Interviewer: The target is an RNase H type-1 domain-containing protein from taro, Colocasia esculenta. Its sequence is: MDAPPVGRLKLNVDGAFKIPFGDAGGGGILRDHHGRCVFAFSTKYQGVITALDAEARALRDGLATCCNQGILDIMVETDSLNLMQIVTGKMSRPWELTCVIQDIVVTTQTLKAQIKHVPCEANQVANALAGYGCSTNNFSFWDSGAVLPHVVKGPYHLDKVGCPTLRP

The starting design is a 71-residue minibinder: MAFSPFKKFKKNRKIQEKIFEIFIKFVHKFDVILKKLKKSGGSPEEIKKAQRRSRRVFSFFMPLFRKLLNQ

In silico complex, binder last:
Amino acid sequence: MDAPPVGRLKLNVDGAFKIPFGDAGGGGILRDHHGRCVFAFSTKYQGVITALDAEARALRDGLATCCNQGILDIMVETDSLNLMQIVTGKMSRPWELTCVIQDIVVTTQTLKAQIKHVPCEANQVANALAGYGCSTNNFSFWDSGAVLPHVVKGPYHLDKVGCPTLRP
Amino acid sequence: MAFSPFKKFKKNRKIQEKIFEIFIKFVHKFDVILKKLKKSGGSPEEIKKAQRRSRRVFSFFMPLFRKLLNQ
């Protein structure tokens, strides 16, 4: 099944790092040009000590999920300017993240993905998924908008109707 | 943009999902191993070795996922 080429599929990813207990997670959503969910994921991360670490792992896992689903030529959005600059070679890689960043770079090339920075207000669904991941113990996967966790459905529906949201 | 999962993917979907679960678990385990080596003061050589192992896991599974989906 090949969709008509109206627009590219768009992957939004985000990481979460909750102080004081250090719970961390990641999540992301791939949407078509109508804003409908193709898939979403959410997961907990162990051993995270920075937001950048969680964000990088979430990007890596989102790209790996696209590869597993056979999805190419995607637009990828992150609200981490630092992560985008590191992955595109405009900023040096923290050595602690060298492996994660290299996996991102290789997978981005394999999928022919483009990575862009967006404001966090334009990344609310991924943010909600990352927050949800902090409270779950496994990698969760959803293949439609109808089965998304309740905490994600509000932002998801707002994005589908094109309603802007303000950052609290 | 190509989104064509249904004919071949449905036949192999449960196997593909299980392999992906194993892959994600290993990748996440290596995330923790690398953090522990840095925290305990592992030598640069030890850290590089662990990084190479993590990358080998990632490099092995990515082409496999593409093969399974294209069958």
């Amino acid at each position: 099944m090949d969709a008509p080429p109206v627009g590219r599929l768009k992957l939004n990813v985000d990481g979460a790092f909750k102080i004081p207990f250090g719970d961390a997670g990641g999540g992301g959503i791939l949407r078509d040009h109508h804003g409908r969910c193709v898939f979403a994921f959410s997961t907990k991360y162990q051993g995270v000590i920075t937001a950048l670490d969680a964000e990088a792992r979430a990007l890596r896992d989102g790209l790996a999920t696209c590869c597993n689903q056979g999805i190419l030529d995607i637009m990828v959005e992150t609200d981490s300017l630092n992560l985008m600059q590191i992955v595109t070679g405009k900023m040096s890689r923290p050595w602690e993240l060298t492996c994660v960043i290299q996996d991102i770079v290789v997978t981005t090339q394999t999928l022919k993905a483009q990575i862009k920075h967006v404001p966090c207000e334009a990344n609310q669904v991924a943010n909600a998924l990352a927050g949800y991941g902090c409270s779950t113990n496994n990698f969760s996967f959803w293949d439609s908008g109808a089965v998304l966790p309740h905490v994600v459905k509000g932002p998801y529906h707002l994005d589908k109707v094109g309603c802007p949201t303000l950052r609290p | 943009m190509a989104f064509s999962p249904f004919k071949k993917f449905k036949k192999n979907r449960k196997i593909q999902e299980k392999i992906f679960e194993i892959f994600i678990k290993f990748v996440h385990k290596f995330d923790v191993i690398l953090k522990k080596l840095k925290k305990s003061g592992g030598s640069p050589e030890e850290i590089k070795k662990a990084q190479r192992r993590s990358r080998r896991v990632f490099s092995f599974f990515m082409p496999l996922f593409r093969k399974l989906l294209n069958q």

What is the site like?

Designer: It is mostly helical, with adjoining strand and loop residues. The target offers a charged patch of Asp53, Arg57, Arg60 and Asp61, a packing surface around Ala64, Cys67 and Phe139, and a flank running from Trp95 to Thr110. The binder lays two helices across it. All structures and binding effects discussed here are computed predictions, not measurements.

Interviewer: Each round modifies the template, meaning the best design so far. What comes of Ile24→Met/Asp31→Asn?

Designer: The modelled interaction gets far weaker. In the template's first helix, Ile24 rests against the target's Phe139, and Asp31 forms salt bridges with the target's Arg57 and Arg60. The variant cannot be placed reliably. Losing the negative charge is a plausible cause, but either substitution could be responsible.

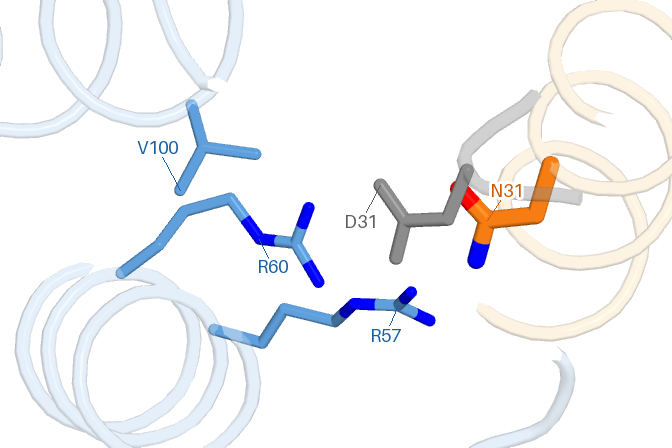
Asp31→Asn laid onto the earlier pose near target Arg57 and Arg60, with the old side chain gray, the new one orange and target residues blue. Dashes in these pictures mark polar contacts in a single prediction; the text follows the consensus of the predictions, so the two can differ.

Interviewer: What about Phe6→Ser/Phe58→Met?

Designer: That pair is expected to reduce affinity. Binder position 6 makes no lasting contact either way. Phe58, in the second helix, lies against the target's Arg60 and Asp103, whereas methionine keeps only Asp103. The flat ring may cover arginine better, and a new hydrogen bond from binder Gln51 to target Thr98 apparently does not compensate.

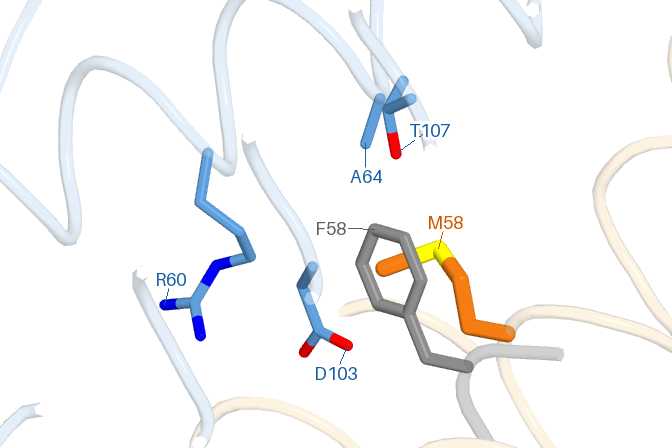
Phe58→Met beside target Arg60, Ala64, Asp103 and Thr107.

Interviewer: And Ile24→Phe alone?

Designer: This is expected to be a much weaker binder. Isoleucine's contact with target Phe139 gives way to a complex with no dependable arrangement. The larger ring may be hard to accommodate in this particular template, though no contacts are available to confirm that.

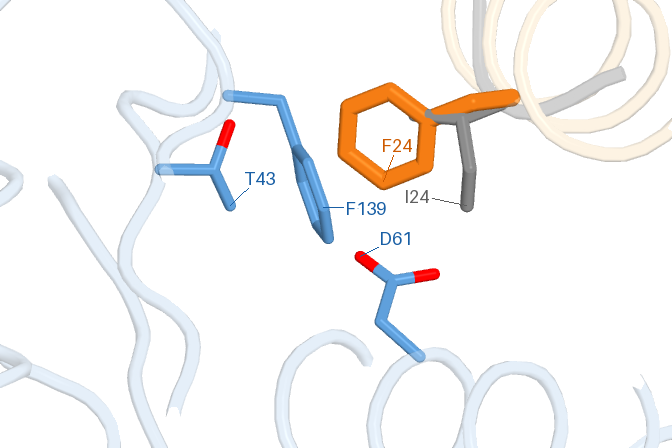
Ile24→Phe near target Thr43, Asp61 and Phe139.

Interviewer: How does Met1→Gln/His28→Phe fare?

Designer: It is predicted to be very harmful, leaving the binder's placement uncertain. Binder Met1 has no regular partner, but His28, in the first helix, nestles against target Thr43 and Tyr45 and hydrogen-bonds to Asp61. Phenylalanine offers a ring without the nitrogens needed for that bond, so it is the likelier cause, although this round does not isolate it.

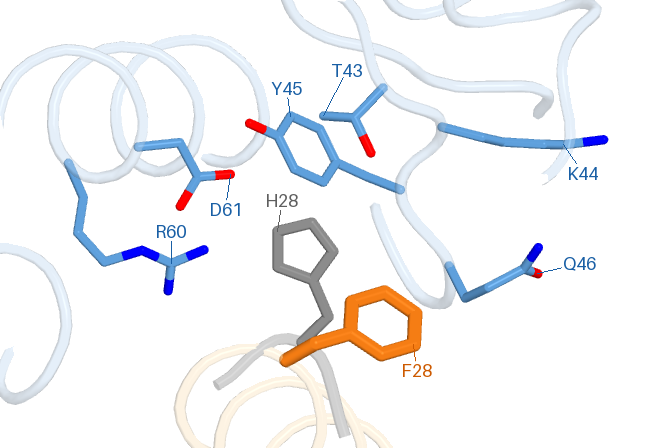
His28→Phe laid onto the earlier pose, near target Thr43, Tyr45 and Asp61.

Interviewer: What does Phe58→Ile do?

Designer: It is far inferior by the score. The ring that lies against target Arg60 and Asp103 is gone, and no convincing binding arrangement emerges. Isoleucine is shorter and branches near the backbone, which suggests that this position needs reach and shape as well as hydrophobicity.

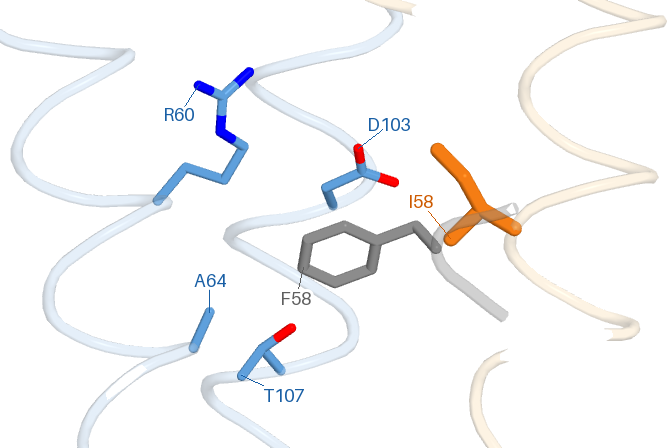
Phe58→Ile laid onto the earlier pose, near target Arg60, Ala64 and Asp103.

Interviewer: What happens with Lys38→Phe/Leu69→Glu?

Designer: The modelled interaction gets weaker, and the binder sits differently. Its Lys38, in the first helix, lies against target Trp95 and Glu96, while phenylalanine meets Val106 and Gln109 instead. Near the binder's end, Leu69 touches target Asn68 and Gln69, but glutamate finds no stable partner. With the whole arrangement shifted, neither substitution can be singled out.

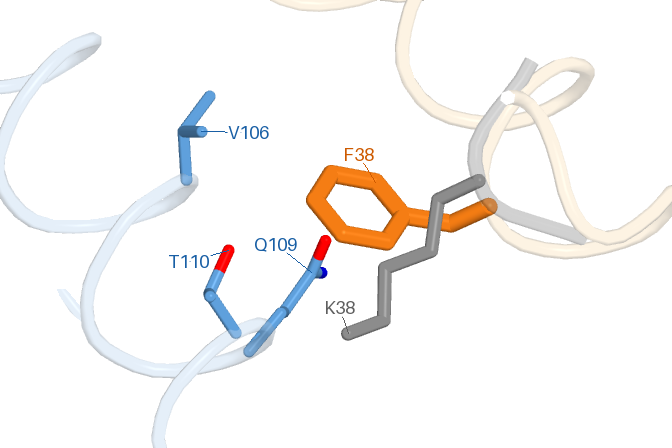
Lys38→Phe with the old binder laid onto the new pose, near target Val106, Gln109 and Thr110.

Interviewer: And Arg13→Lys/Lys35→Ser?

Designer: Together they are expected to enhance affinity, and both enter the template. In the first helix, Lys35 forms a salt bridge with target Asp53 but also sits near the positive Arg57. Serine instead tucks against target Gly47 and hydrogen-bonds to its backbone. Binder position 13 merely loses a glancing contact with target Gln69. Relief of repulsion and the new bond may outweigh the lost bridge, though serine's contribution is not isolated.

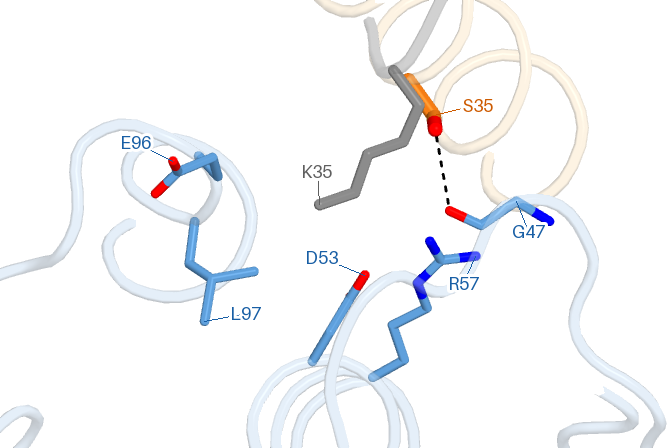
Lys35→Ser near target Gly47, Asp53 and Arg57.

Interviewer: How about Lys7→Tyr/Phe20→Met?

Designer: That variant is expected to be a weaker binder than the new template. Binder position 7 has no persistent contact before or after. Phe20, in the first helix, spans the target's Ala64, Thr65, Asn68 and Phe139. Methionine retains all but Phe139, so the loss of contact between aromatic rings may explain the decline.

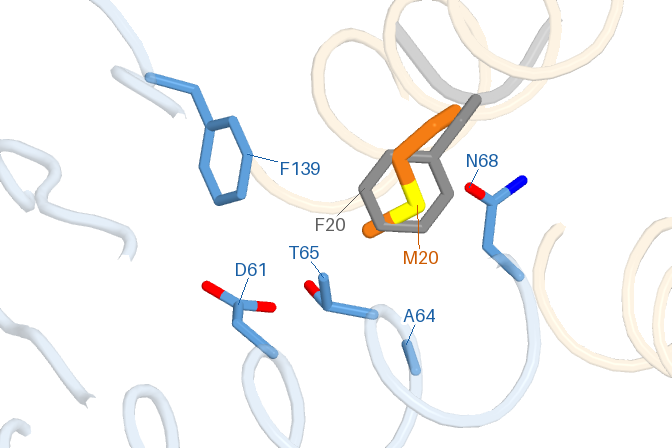
Phe20→Met among target Ala64, Thr65, Asn68 and Phe139.

Interviewer: What is the prediction for Phe65→Tyr/Arg66→Gln?

Designer: The pair is predicted to be harmful. Both sit late in the second helix. Tyrosine keeps phenylalanine's contacts with target Cys67 and Asn68, while glutamine keeps arginine's contact with Thr110 but loses Cys67. Elsewhere, binder Ile24 gains contact with target Asp61, and binder Gln16 loses its hydrogen bond to target Asn68. The losses plausibly outweigh the gain.

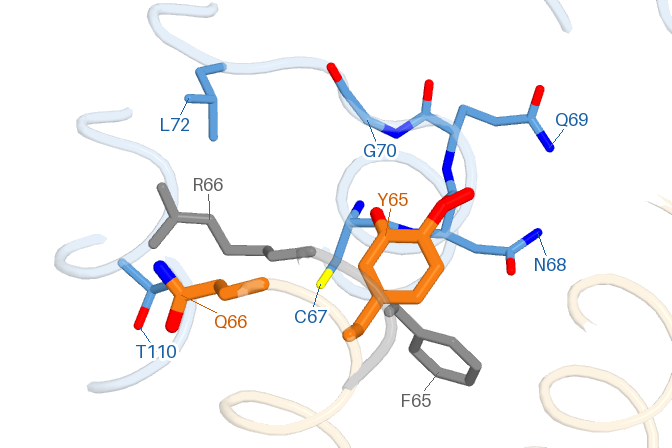
Phe65→Tyr/Arg66→Gln beside target Cys67, Asn68 and Thr110.

Interviewer: What follows from Leu34→Arg/Ala50→Val?

Designer: The modelled interaction gets stronger, and both substitutions are carried forward. Leu34, in the first helix, only grazes target Cys99, whereas arginine hydrogen-bonds to the backbone of target Glu96, despite approaching the positive Arg57. Position 50, in the second helix, has no regular target contact either way.

Other binder residues adjust too. Ser35 gains a hydrogen bond to target Arg57, Gln51 settles against target Cys99, and Lys38 trades its bond to the backbone of target Glu96 for a salt bridge with that residue. The benefit may come from this whole network.

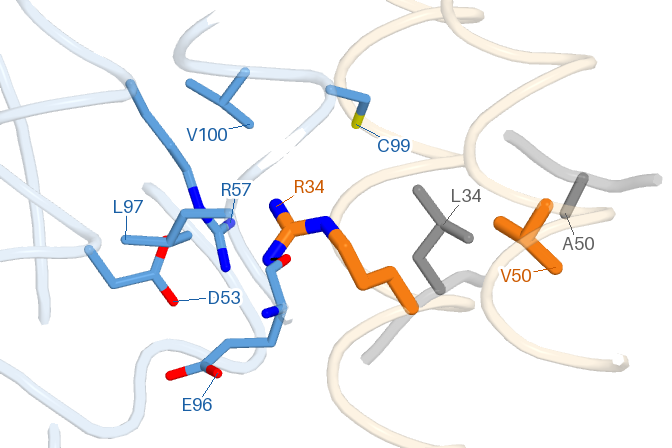
Leu34→Arg/Ala50→Val with target Asp53, Arg57, Glu96 and Cys99.

Interviewer: And Phe6→Leu?

Designer: It is predicted to be harmless, with no real gain, so the template stays. Neither side chain engages the target consistently, which fits a position early in the first helix and outside the interface.

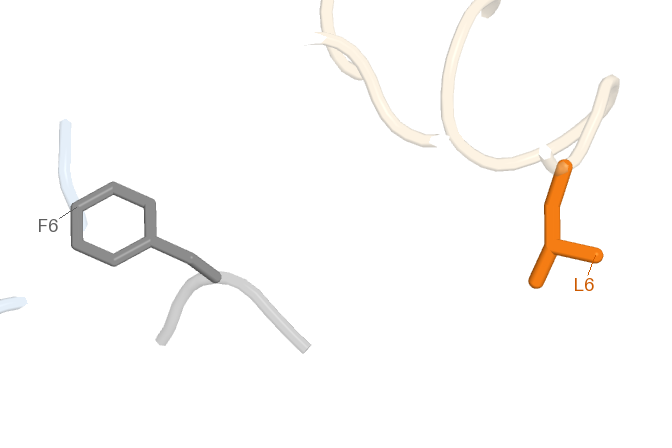
Phe6→Leu with the old binder laid onto the new pose and no target residue close enough to draw.

Interviewer: What about Ile24→Val/Arg55→Tyr?

Designer: This combination is expected to reduce affinity. Valine preserves the contact with target Phe139. Arg55, in the second helix, lies along target Cys99 and Gln102 and forms a salt bridge with Asp103, while tyrosine keeps only Gln102. The missing charge pair is the most visible explanation, although the smaller valine could contribute.

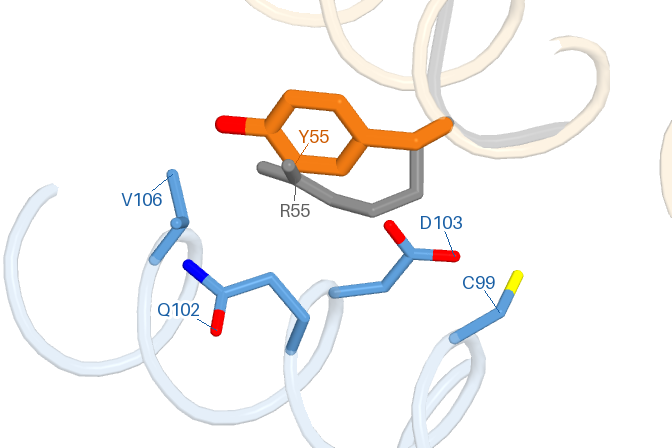
Arg55→Tyr near target Cys99, Gln102, Asp103 and Val106.

Interviewer: How does Leu69→Ala turn out?

Designer: It is superior by the score and joins the template. Leucine now lies against target Gln69 and Gly70, whereas alanine only brushes the stretch from Cys67 to Gly70. Binder Phe58 also loses a contact with target Ala64. These contacts do not explain the gain, though a small, helix-favoring residue may sit more easily at this edge.

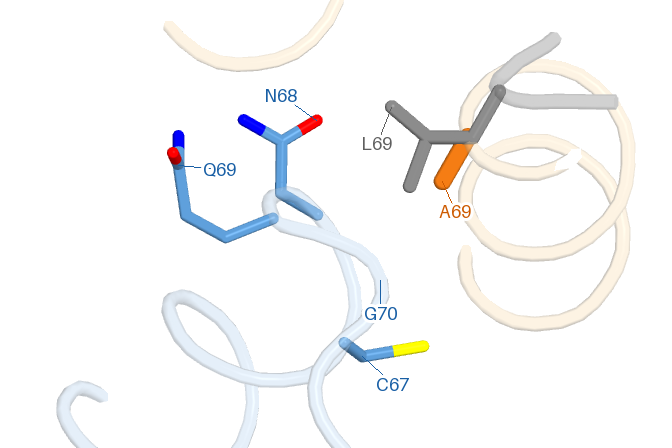
Leu69→Ala beside target Cys67, Asn68, Gln69 and Gly70.

Interviewer: What does Ile24→Phe/Pro44→Lys give?

Designer: Predicted affinity is about unchanged, and neither is kept. Binder Phe24 touches target Asp61 as well as Phe139, and position 44, in the second helix, meets target Trp95 with either side chain. Binder Phe58 regains target Ala64, while Lys38 loses its salt bridge to target Glu96. Ile24→Phe is predicted to be very harmful in the starting design, so its effect seems to depend on the surrounding sequence.

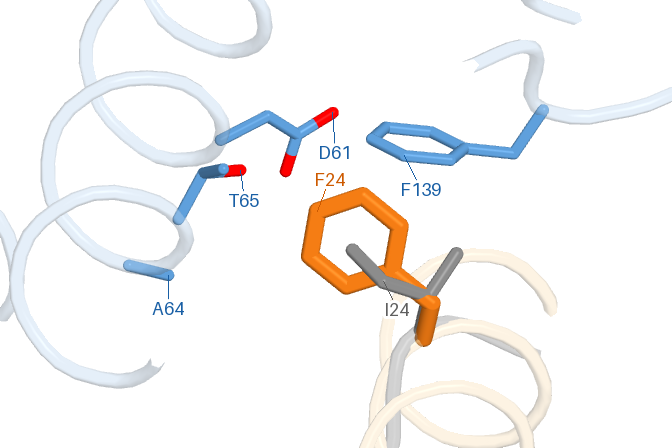
Ile24→Phe near target Asp61, Ala64, Thr65 and Phe139.

Interviewer: And Pro44→Lys by itself?

Designer: The modelled interaction holds about steady, so the template keeps proline. Lysine again takes over the contact with target Trp95, and binder Phe58 again reaches target Ala64. Since lysine offers no clear benefit alone, the substitutions already adopted may be what allows the binder to tolerate Phe24.

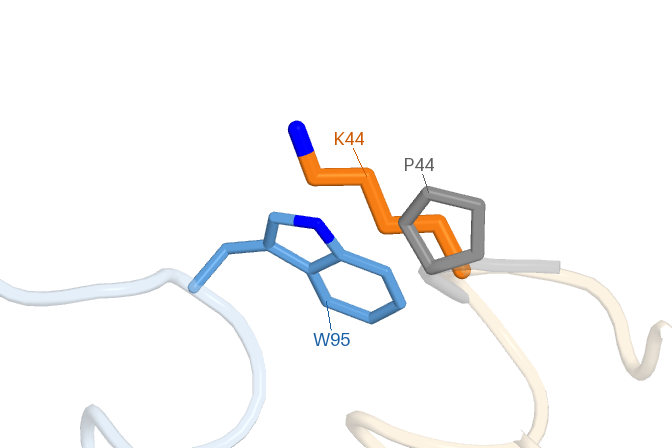
Pro44→Lys beside target Trp95.

Interviewer: What is the effect of Phe65→Trp?

Designer: It is expected to reduce affinity sharply. Phenylalanine lies against target Cys67 and Asn68, while tryptophan shifts to Ala64 and Cys67. Binder Met62 loses its contacts with those same residues, and binder Gln16 stops resting against target Asn68. The bulkier ring appears to displace its own neighbors.

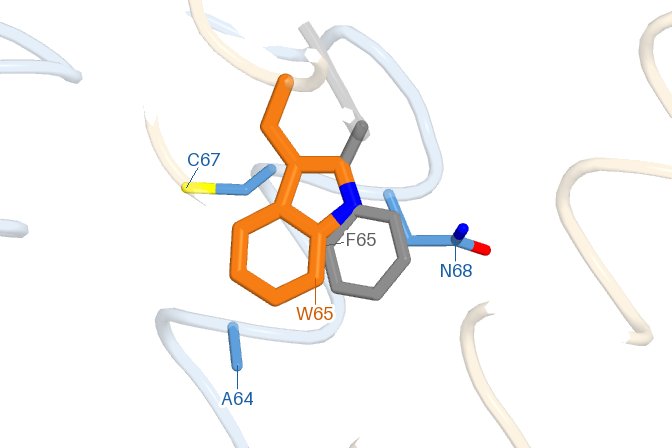
Phe65→Trp near target Ala64, Cys67 and Asn68.

Interviewer: Which design is best overall?

Designer: The one carrying Arg13→Lys/Leu34→Arg/Lys35→Ser/Ala50→Val/Leu69→Ala. It is expected to be a much stronger binder than the starting design, and its interface is predicted with confidence. Its sequence is: MAFSPFKKFKKNKKIQEKIFEIFIKFVHKFDVIRSKLKKSGGSPEEIKKVQRRSRRVFSFFMPLFRKLANQ

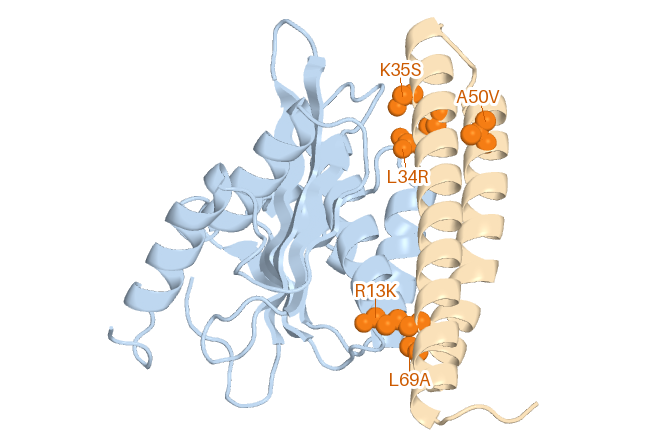
The whole final complex, with the target pale blue, the binder pale orange and side chains that differ from the start as orange spheres.

Interviewer: So what does this target want from a binder?

Designer: The predictions favor well-fitted hydrophobic side chains: Phe20 against target Ala64 and Phe139, Phe58 against target Arg60 and Asp103, and Met62 and Phe65 around target Cys67. Isoleucine is the safest choice at binder position 24.

They also favor matched polar groups, with binder His28 bonding to target Asp61, Asp31 to target Arg60, Arg55 to target Asp103, and Gln16 to target Asn68. Binder position 35 appears to suit a small hydrogen-bonding residue, and positions 34 and 38 long, positive ones. In the final model, binder Arg34 pairs with target Asp53, and Lys38 with target Glu96. These polar preferences are inferred from contacts and paired substitutions, so they are less certain individually.

The predictions favor alanine over leucine at binder position 69. They argue against removing the rings at 20 or 58, enlarging 65 to tryptophan, or giving up the hydrogen bond at 28 and the charges at 31 and 55.